Biochemist: What surface does the nanobody cover on this target, a polymerase nucleotidyl transferase domain-containing protein from Brevundimonas?

The target sequence, possibly a single domain of the protein, is: MDRPQTLLDQALAAVREERPTARALGVELIGIVGSVARGEARADSDVDIVYDVVGRPTLFDLGAIVVELEDRLGRPVDLIGREAMKPDRWAYMGRDLVVA

The starting nanobody is: QVQLQESGGGLVQAGGSLRLSCAASRSLGEKHHLNWYRQPPGMQRELVATIDDDGITQYADSVKGRFTISRDRARNTVYLQMNSLKPEDTGVYYCNALLMDLEQFSVSSYWGQGTQVTVSS

In silico complex, binder last:
């Protein structure tokens, strides 16, 4: 029963584990988009993680969340704020969303 | 993509000083934080100092009053002046940039390779 975890599986787990800490900083981590969500990630692909603002996080707070997620995943992470994104772009990008 | 290159590390006696530099491969844009982290032997990496795009600085309590972060925007370089060094300041020092992409509204983190600082008693 020991199948290899996919990068998507790992990313979803990292989001779930970080969610309480992020929420304390005013950030709600939602899920994964991009090449990882589509199963198209390469060895050098970033993990694109979607968030909403539920408080008043600073850029430093967002950066701390990025760094922790990178430590958990061993690869680069981008945090993507869907609420600030133009609706047309989110309608397109969000089609890949895998909610954690 | 941003590439960061640290320099200025070395061996120094307690009470001495070092100045670390970190050169960025390009301008960092309007919204960013530049950070220095350090990783002491056998320990987790810890934040040392930060400077934001407005020039506002913050420091870990353990280095406050001894370390100064600054930058030269023309050279795309951030500095860490480390004075009154103690053996507990020993570790690998990493430059880190947090960038917000205003078109995609994303936050990304970039790291240098690190520079060794060793403070002997």
């Amino acid at each position: 029963m020991d199948r290899p975890q996919t990068l998507l599986d790992q990313a979803l787990a990292a989001v779930r584990e970080e969610r309480p800490t992020a929420r304390a900083l005013g950030v709600e981590l939602i899920g994964i988009v991009g090449s990882v969500a589509r199963g198209e990630a390469r060895a050098d692909s970033d993990v694109d993680i979607v968030y909403d603002v539920v408080g008043r996080p600073t850029l430093f707070d967002l950066g701390a969340i990025v760094v922790e997620l990178e430590d958990r995943l061993g690869r680069p992470v981008d945090l993507i704020g869907r609420e600030a994104m133009k609706p047309d772009r989110w309608a397109y990008m969000g089609r890949d969303l895998v909610v954690a | 993509q941003v590439q960061l290159q640290e320099s200025g590390g070395g061996l120094v006696q307690a009470g001495g000083s070092l100045r670390l530099s970190c050169a960025a491969s390009r301008s960092l844009g309007e919204k960013h934080h530049l950070n220095w982290y350090r990783q002491p032997p056998g320990m987790q990496r810890e934040l040392v100092a930060t400077i934001d795009d407005d020039g506002i600085t913050q420091y870990a309590d353990s280095v406050k009053g001894r370390f100064t972060i600054s930058r030269d925007r023309a050279r795309n370089t951030v500095y860490l002046q480390m004075n009154s060094l103690k053996p507990e300041d020993t570790g690998v020092y990493y430059c880190n940039a947090l960038l917000m992409d205003l078109e995609q509204f994303s936050v990304s983190s970039y790291w240098g390779q690190g520079t060794q600082v060793t403070v002997s008693s």

Structural biologist: It covers a largely hydrophobic helix face, from target L59 to D71, and the neighbouring strand around D78 to G81. CDR3 pairs with that strand, while CDR1 and framework residues meet the helix. Numbering is sequential along each chain, not by an antibody scheme. All structures and outcomes here are computed predictions, with no measurements behind them.

Biochemist: What does F105R do, in the nanobody's CDR3?

Structural biologist: Predicted binding is about the same, so the starting design remains the incumbent, our best so far. Like phenylalanine, arginine rests against target A84 and hydrogen-bonds to G81, backbone to backbone. That bond needs no particular side chain, which may explain the tolerance.

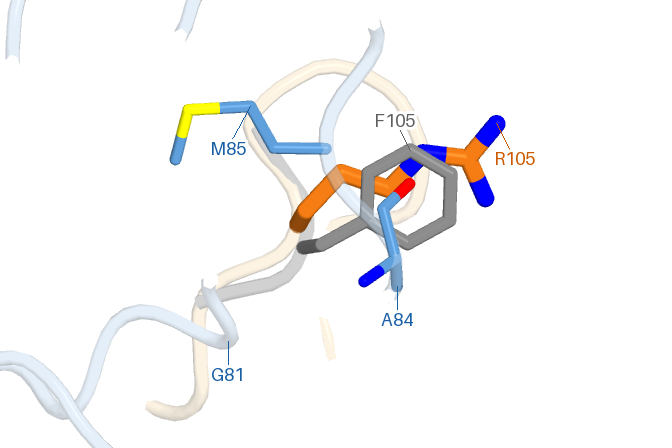
F105R is shown near target G81, A84 and M85, with the old side chain gray, the new one orange and target residues blue. Here and below, any dashes link polar atoms that lie close in one sampled model; the description keeps to bonds found in a majority of the models.

Biochemist: And H33V, in CDR1?

Structural biologist: Predicted affinity increases, and this variant becomes the incumbent. Histidine lay against target L59 and F60, whereas valine keeps only L59. Despite the lost contact, a small nonpolar group probably suits this greasy patch better than a polar ring.

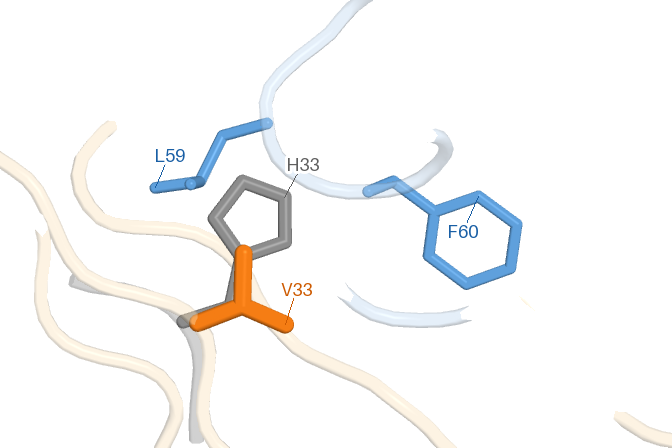
H33V is shown with target L59 and F60.

Biochemist: How does S108V fare in CDR3?

Structural biologist: It is expected to hurt, so serine stays. Its hydroxyl hydrogen-bonds to target D78, while valine only grazes that residue. The likely cost is leaving a carboxylate beside a group that cannot bond to it.

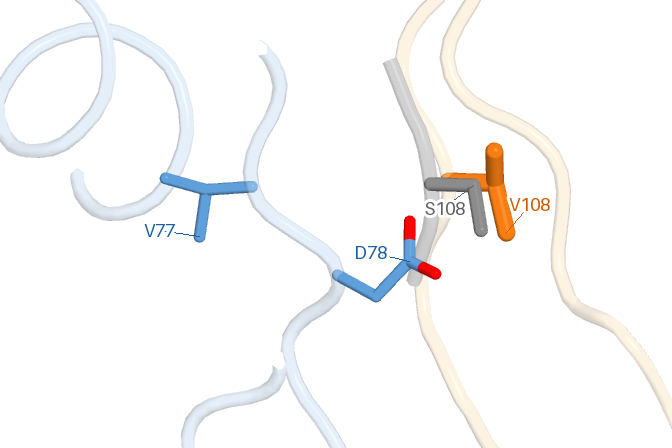
S108V is shown with target V77 and D78.

Biochemist: What about M100I, in the same loop?

Structural biologist: Predicted binding is weaker, and the incumbent keeps methionine. Both side chains touch target L59, but with isoleucine the binder's V107 loses its own contact there. Flexible methionine may share the space around L59 more easily than a side chain that branches near the backbone.

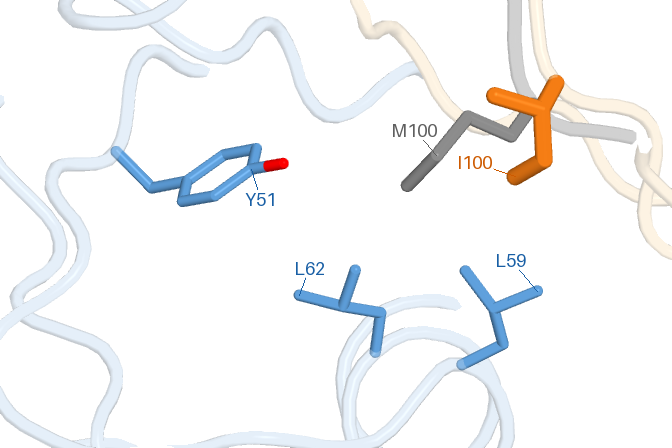
M100I is shown with target Y51, L59 and L62.

Biochemist: And L98I, also in CDR3?

Structural biologist: Predicted affinity increases greatly, giving a new incumbent. Leucine sat over target G63, where the absence of a side chain leaves room on the helix. Isoleucine covers G63 and reaches L59 too. Binder V33 also gains contact with F60, though S106 leaves target I80. I infer that a snugger hydrophobic cluster on the helix outweighs that loss.

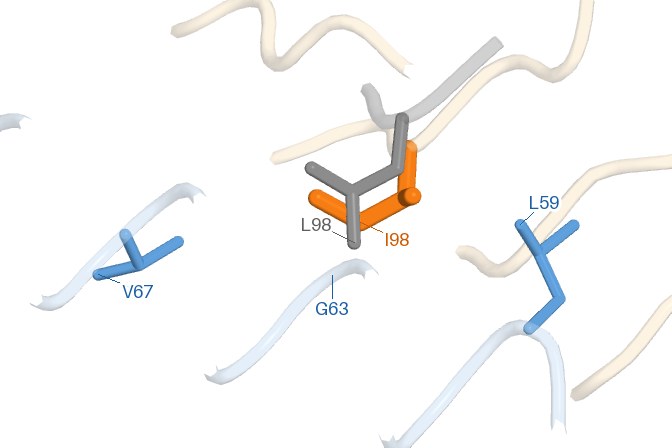
L98I is shown with target L59, G63 and V67.

Biochemist: What happens with Q58K, in CDR2?

Structural biologist: It is predicted to be tolerated, with no gain, and is not kept. Glutamine has no consistent target contact, and lysine merely brushes F60. A hydrogen bond appears between binder S109 and target E70, without shifting the outcome.

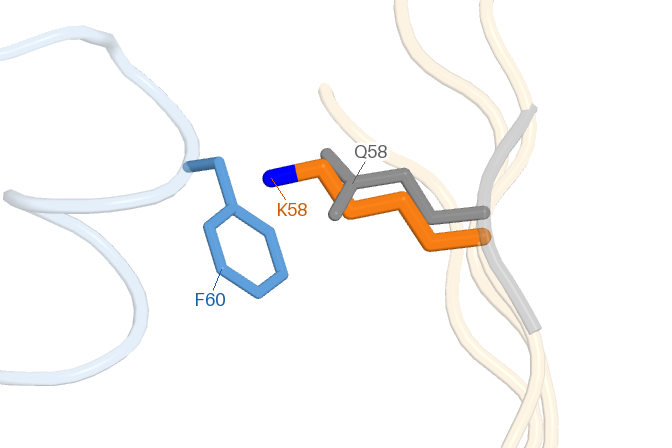
Q58K is shown with target F60.

Biochemist: Does K31A in CDR1 matter?

Structural biologist: Predicted affinity is essentially unchanged, so lysine remains. Either residue only skims target L59, suggesting that the long chain and its charge contribute little.

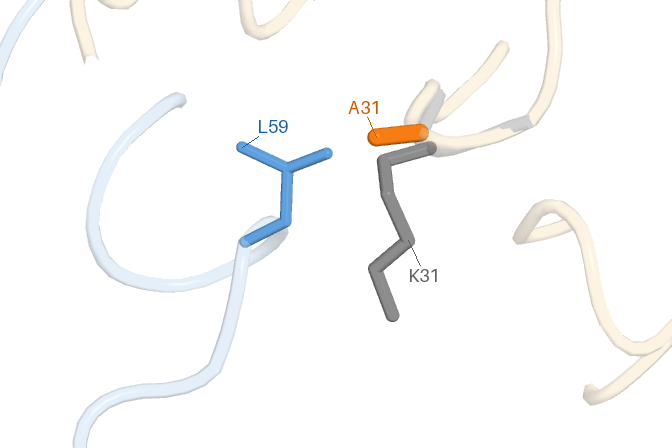
K31A is shown with target L59.

Biochemist: What does S109N do, back in CDR3?

Structural biologist: It is predicted to be severely damaging and is dropped. Serine lightly touches target V66, V67, E70 and V77. Asparagine presses on V66 and hydrogen-bonds to E70, so the contacts alone don't explain the decline. Perhaps the larger amide crowds the space between helix and strand.

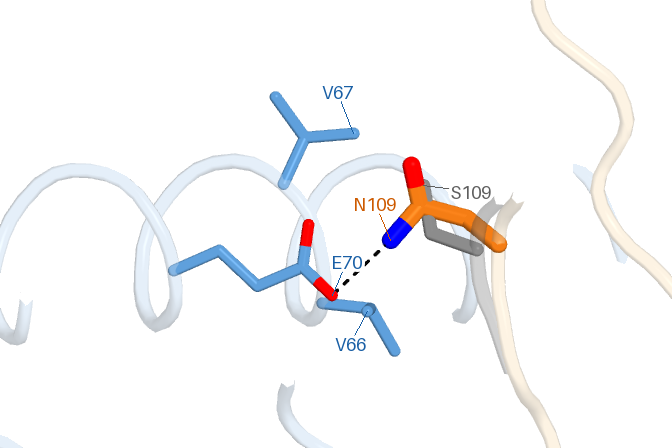
S109N is shown with target V66, V67 and E70.

Biochemist: How about T50V, in CDR2?

Structural biologist: The variant is level by the score, and threonine stays. These similarly shaped residues both lie against target F60, so the hydroxyl seems unimportant. The bond from binder S109 to target E70 appears again.

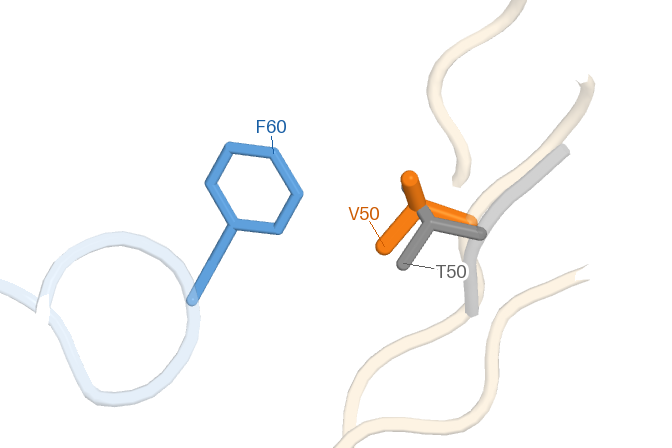
T50V is shown with target F60.

Biochemist: And F105Q, in CDR3?

Structural biologist: This change is expected to help and is carried forward. Glutamine keeps the backbone bond to target G81 and the contacts that phenylalanine makes in the incumbent with A84 and M85. Binder S109 gains its bond to E70, but that also happened in neutral variants, so the contacts leave the benefit unexplained. An uncharged polar group may simply suit this spot.

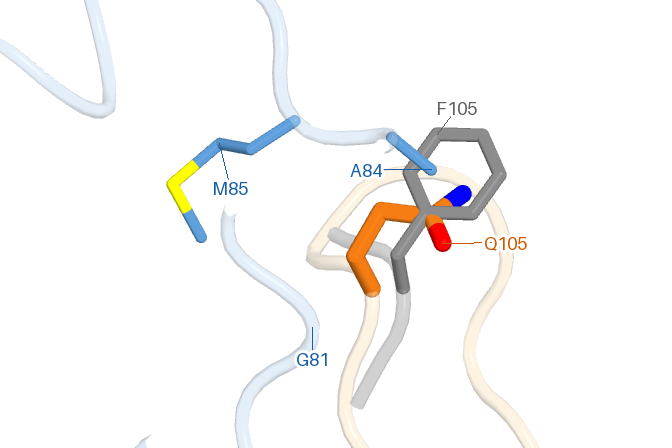
F105Q is shown with target G81, A84 and M85.

Biochemist: What comes of V107Y, further along that loop?

Structural biologist: Predicted binding is much weaker, so valine is retained. Valine nestles among target L59, L62 and V66 while its backbone bonds to L79. Tyrosine keeps that bond but loses V66, and binder I98 and M100 both come away from L59. New contacts from binder I56 and Q58 to F60, and from S106 to I80, don't compensate. The ring probably wedges the hydrophobic cluster apart.

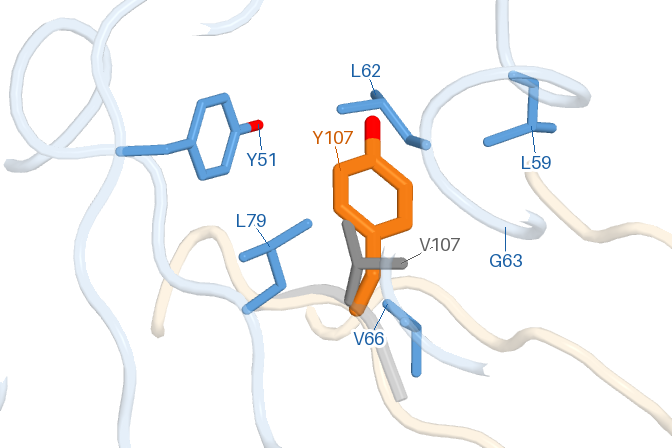
V107Y is shown with target L59, L62, V66 and L79.

Biochemist: What does Q58K do now that the incumbent carries Q105?

Structural biologist: Predicted affinity again holds steady, and the change is left out. Glutamine and lysine each just graze target F60, and the added charge finds no partner on the target.

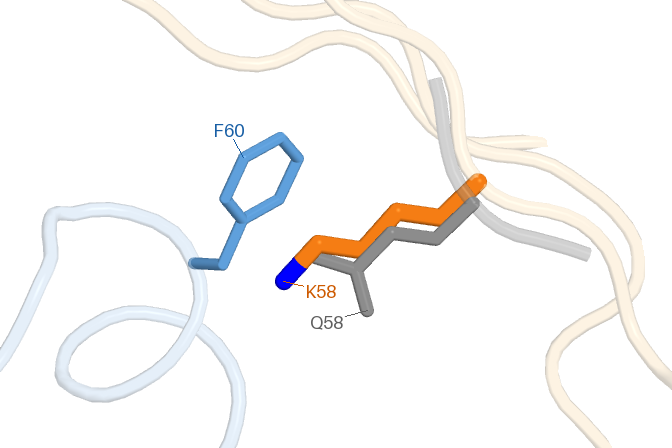
Q58K is shown beside target F60.

Biochemist: And D52N, also in CDR2?

Structural biologist: It is predicted to be tolerated, but no better, so the incumbent stands. Aspartate has no lasting target contact, while neutral asparagine settles against F60. Binder W111 also gains a hydrogen bond to target E70. Together these bring no evident benefit.

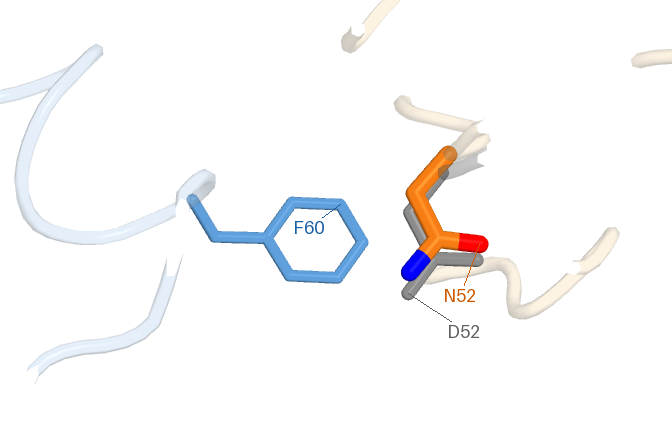
D52N is shown with target F60.

Biochemist: What about G55D, in that same loop?

Structural biologist: Predicted binding is much as before, and glycine stays. Neither residue makes regular contact with the target. The bond from binder S109 to target E70 disappears, another sign that it carries little weight.

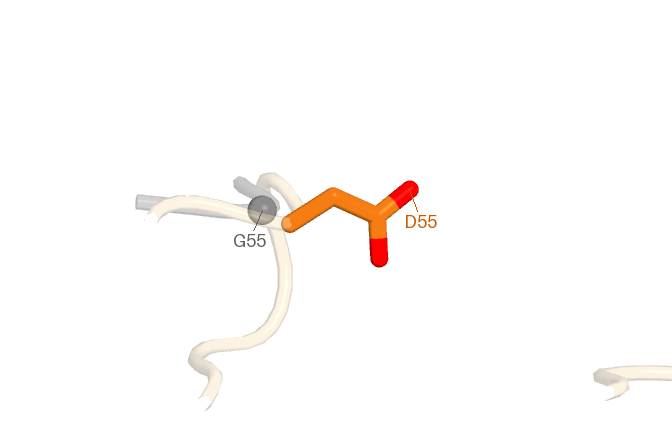
G55D is shown with no target residue close enough to be drawn.

Biochemist: How does I98F fare in CDR3?

Structural biologist: It is neither superior nor inferior by the score, so isoleucine remains. Phenylalanine still covers target G63, giving up L59 but reaching F60, A64 and V67. Meanwhile binder V107 loses V66, and S109 loses its bond to E70. The helix face apparently has room for a ring, with gains and losses cancelling.

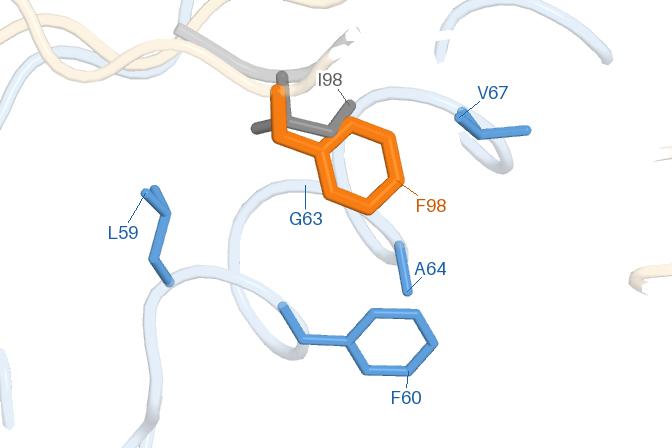
I98F is shown with target L59, F60, G63, A64 and V67.

Biochemist: And V107L?

Structural biologist: Predicted affinity decreases, and the incumbent keeps valine. Leucine holds target L62, V66 and the backbone bond to L79, but loses L59. As with tyrosine, binder I98 and M100 also lose L59, while Q58 moves onto F60. Both larger residues disturb the same cluster, which suggests a site sized for valine.

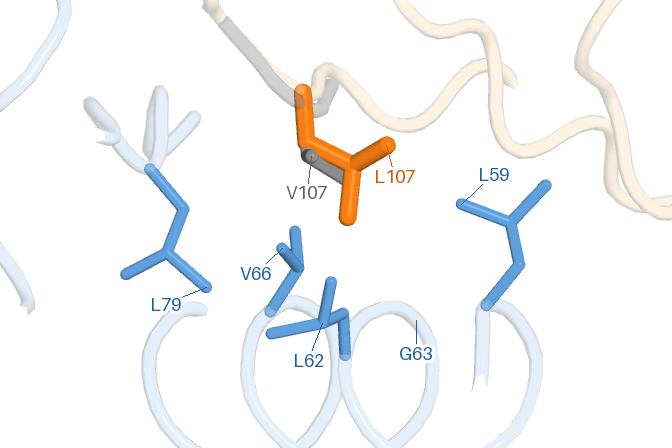
V107L is shown with target L59, L62, V66 and L79.

Biochemist: What does Q58L do in CDR2?

Structural biologist: Predicted binding is no stronger or weaker, and the change is not adopted. Leucine lies against target F60, which glutamine only brushed. That is a sensible hydrophobic pairing, but it may be too peripheral to matter.

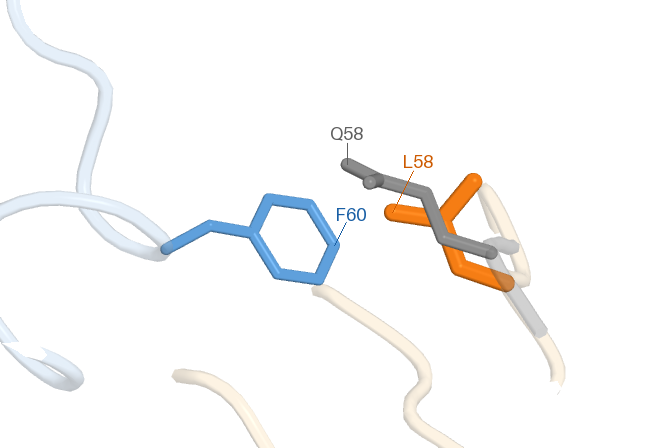
Q58L is shown with target F60.

Biochemist: And S109R, in CDR3?

Structural biologist: It is predicted to be damaging, so serine is kept. Arginine replaces serine's hydrogen bond to target E70 with a salt bridge and lies against V66, E70 and P76. Binder W111 gains a bond to E70 as well. Those contacts don't account for the loss, but asparagine also pressed on V66 and fared poorly, so bulk here may be the problem.

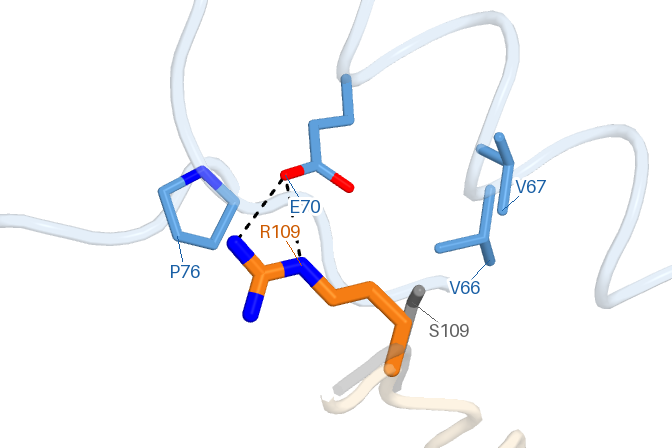
S109R is shown with target V66, V67, E70 and P76.

Biochemist: Which design is best overall?

Structural biologist: The one carrying H33V, L98I and F105Q. Its predicted binding is far stronger than the starting design's, and its interface is modelled with confidence.

Its sequence is: QVQLQESGGGLVQAGGSLRLSCAASRSLGEKHVLNWYRQPPGMQRELVATIDDDGITQYADSVKGRFTISRDRARNTVYLQMNSLKPEDTGVYYCNAILMDLEQQSVSSYWGQGTQVTVSS

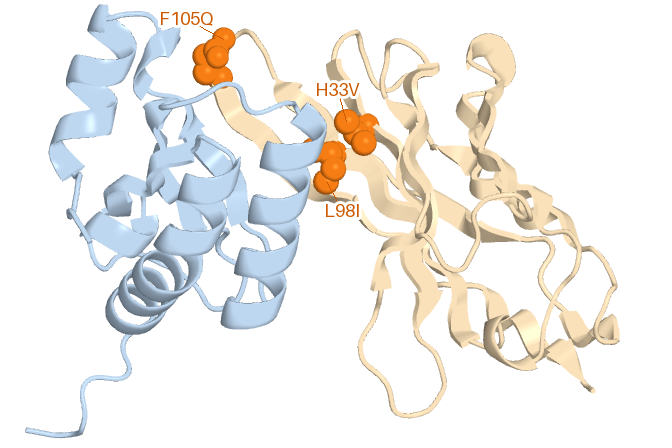
The final complex is shown with the target pale blue, the binder pale orange and the side chains that differ from the start as orange spheres.

Biochemist: So what does this target want from a binder?

Structural biologist: The predictions favor a closely fitted hydrophobic cluster around target L59, F60, L62, G63 and V66. On the binder, that means small, nonpolar valine at 33, isoleucine or phenylalanine at 98, flexible methionine at 100 and compact valine at 107. Along the target's strand, the backbones of binder 105 and 107 bond to G81 and L79. Glutamine is favored at 105, and a serine hydroxyl at 108 for target D78. Position 109 does best with small serine.

The binder's framework completes the modelled interface, with L47 on F60, W111 on V67 and R45 forming a salt bridge to D71, though those positions are not varied here. The changes tried at binder 31, 50, 52, 55 and 58 make little difference.

The predictions argue against enlarging 107 or 109, putting isoleucine at 100 or replacing the hydroxyl at 108 with a nonpolar group. They favor preserving the fit around target L59 over collecting extra contacts with F60 or E70.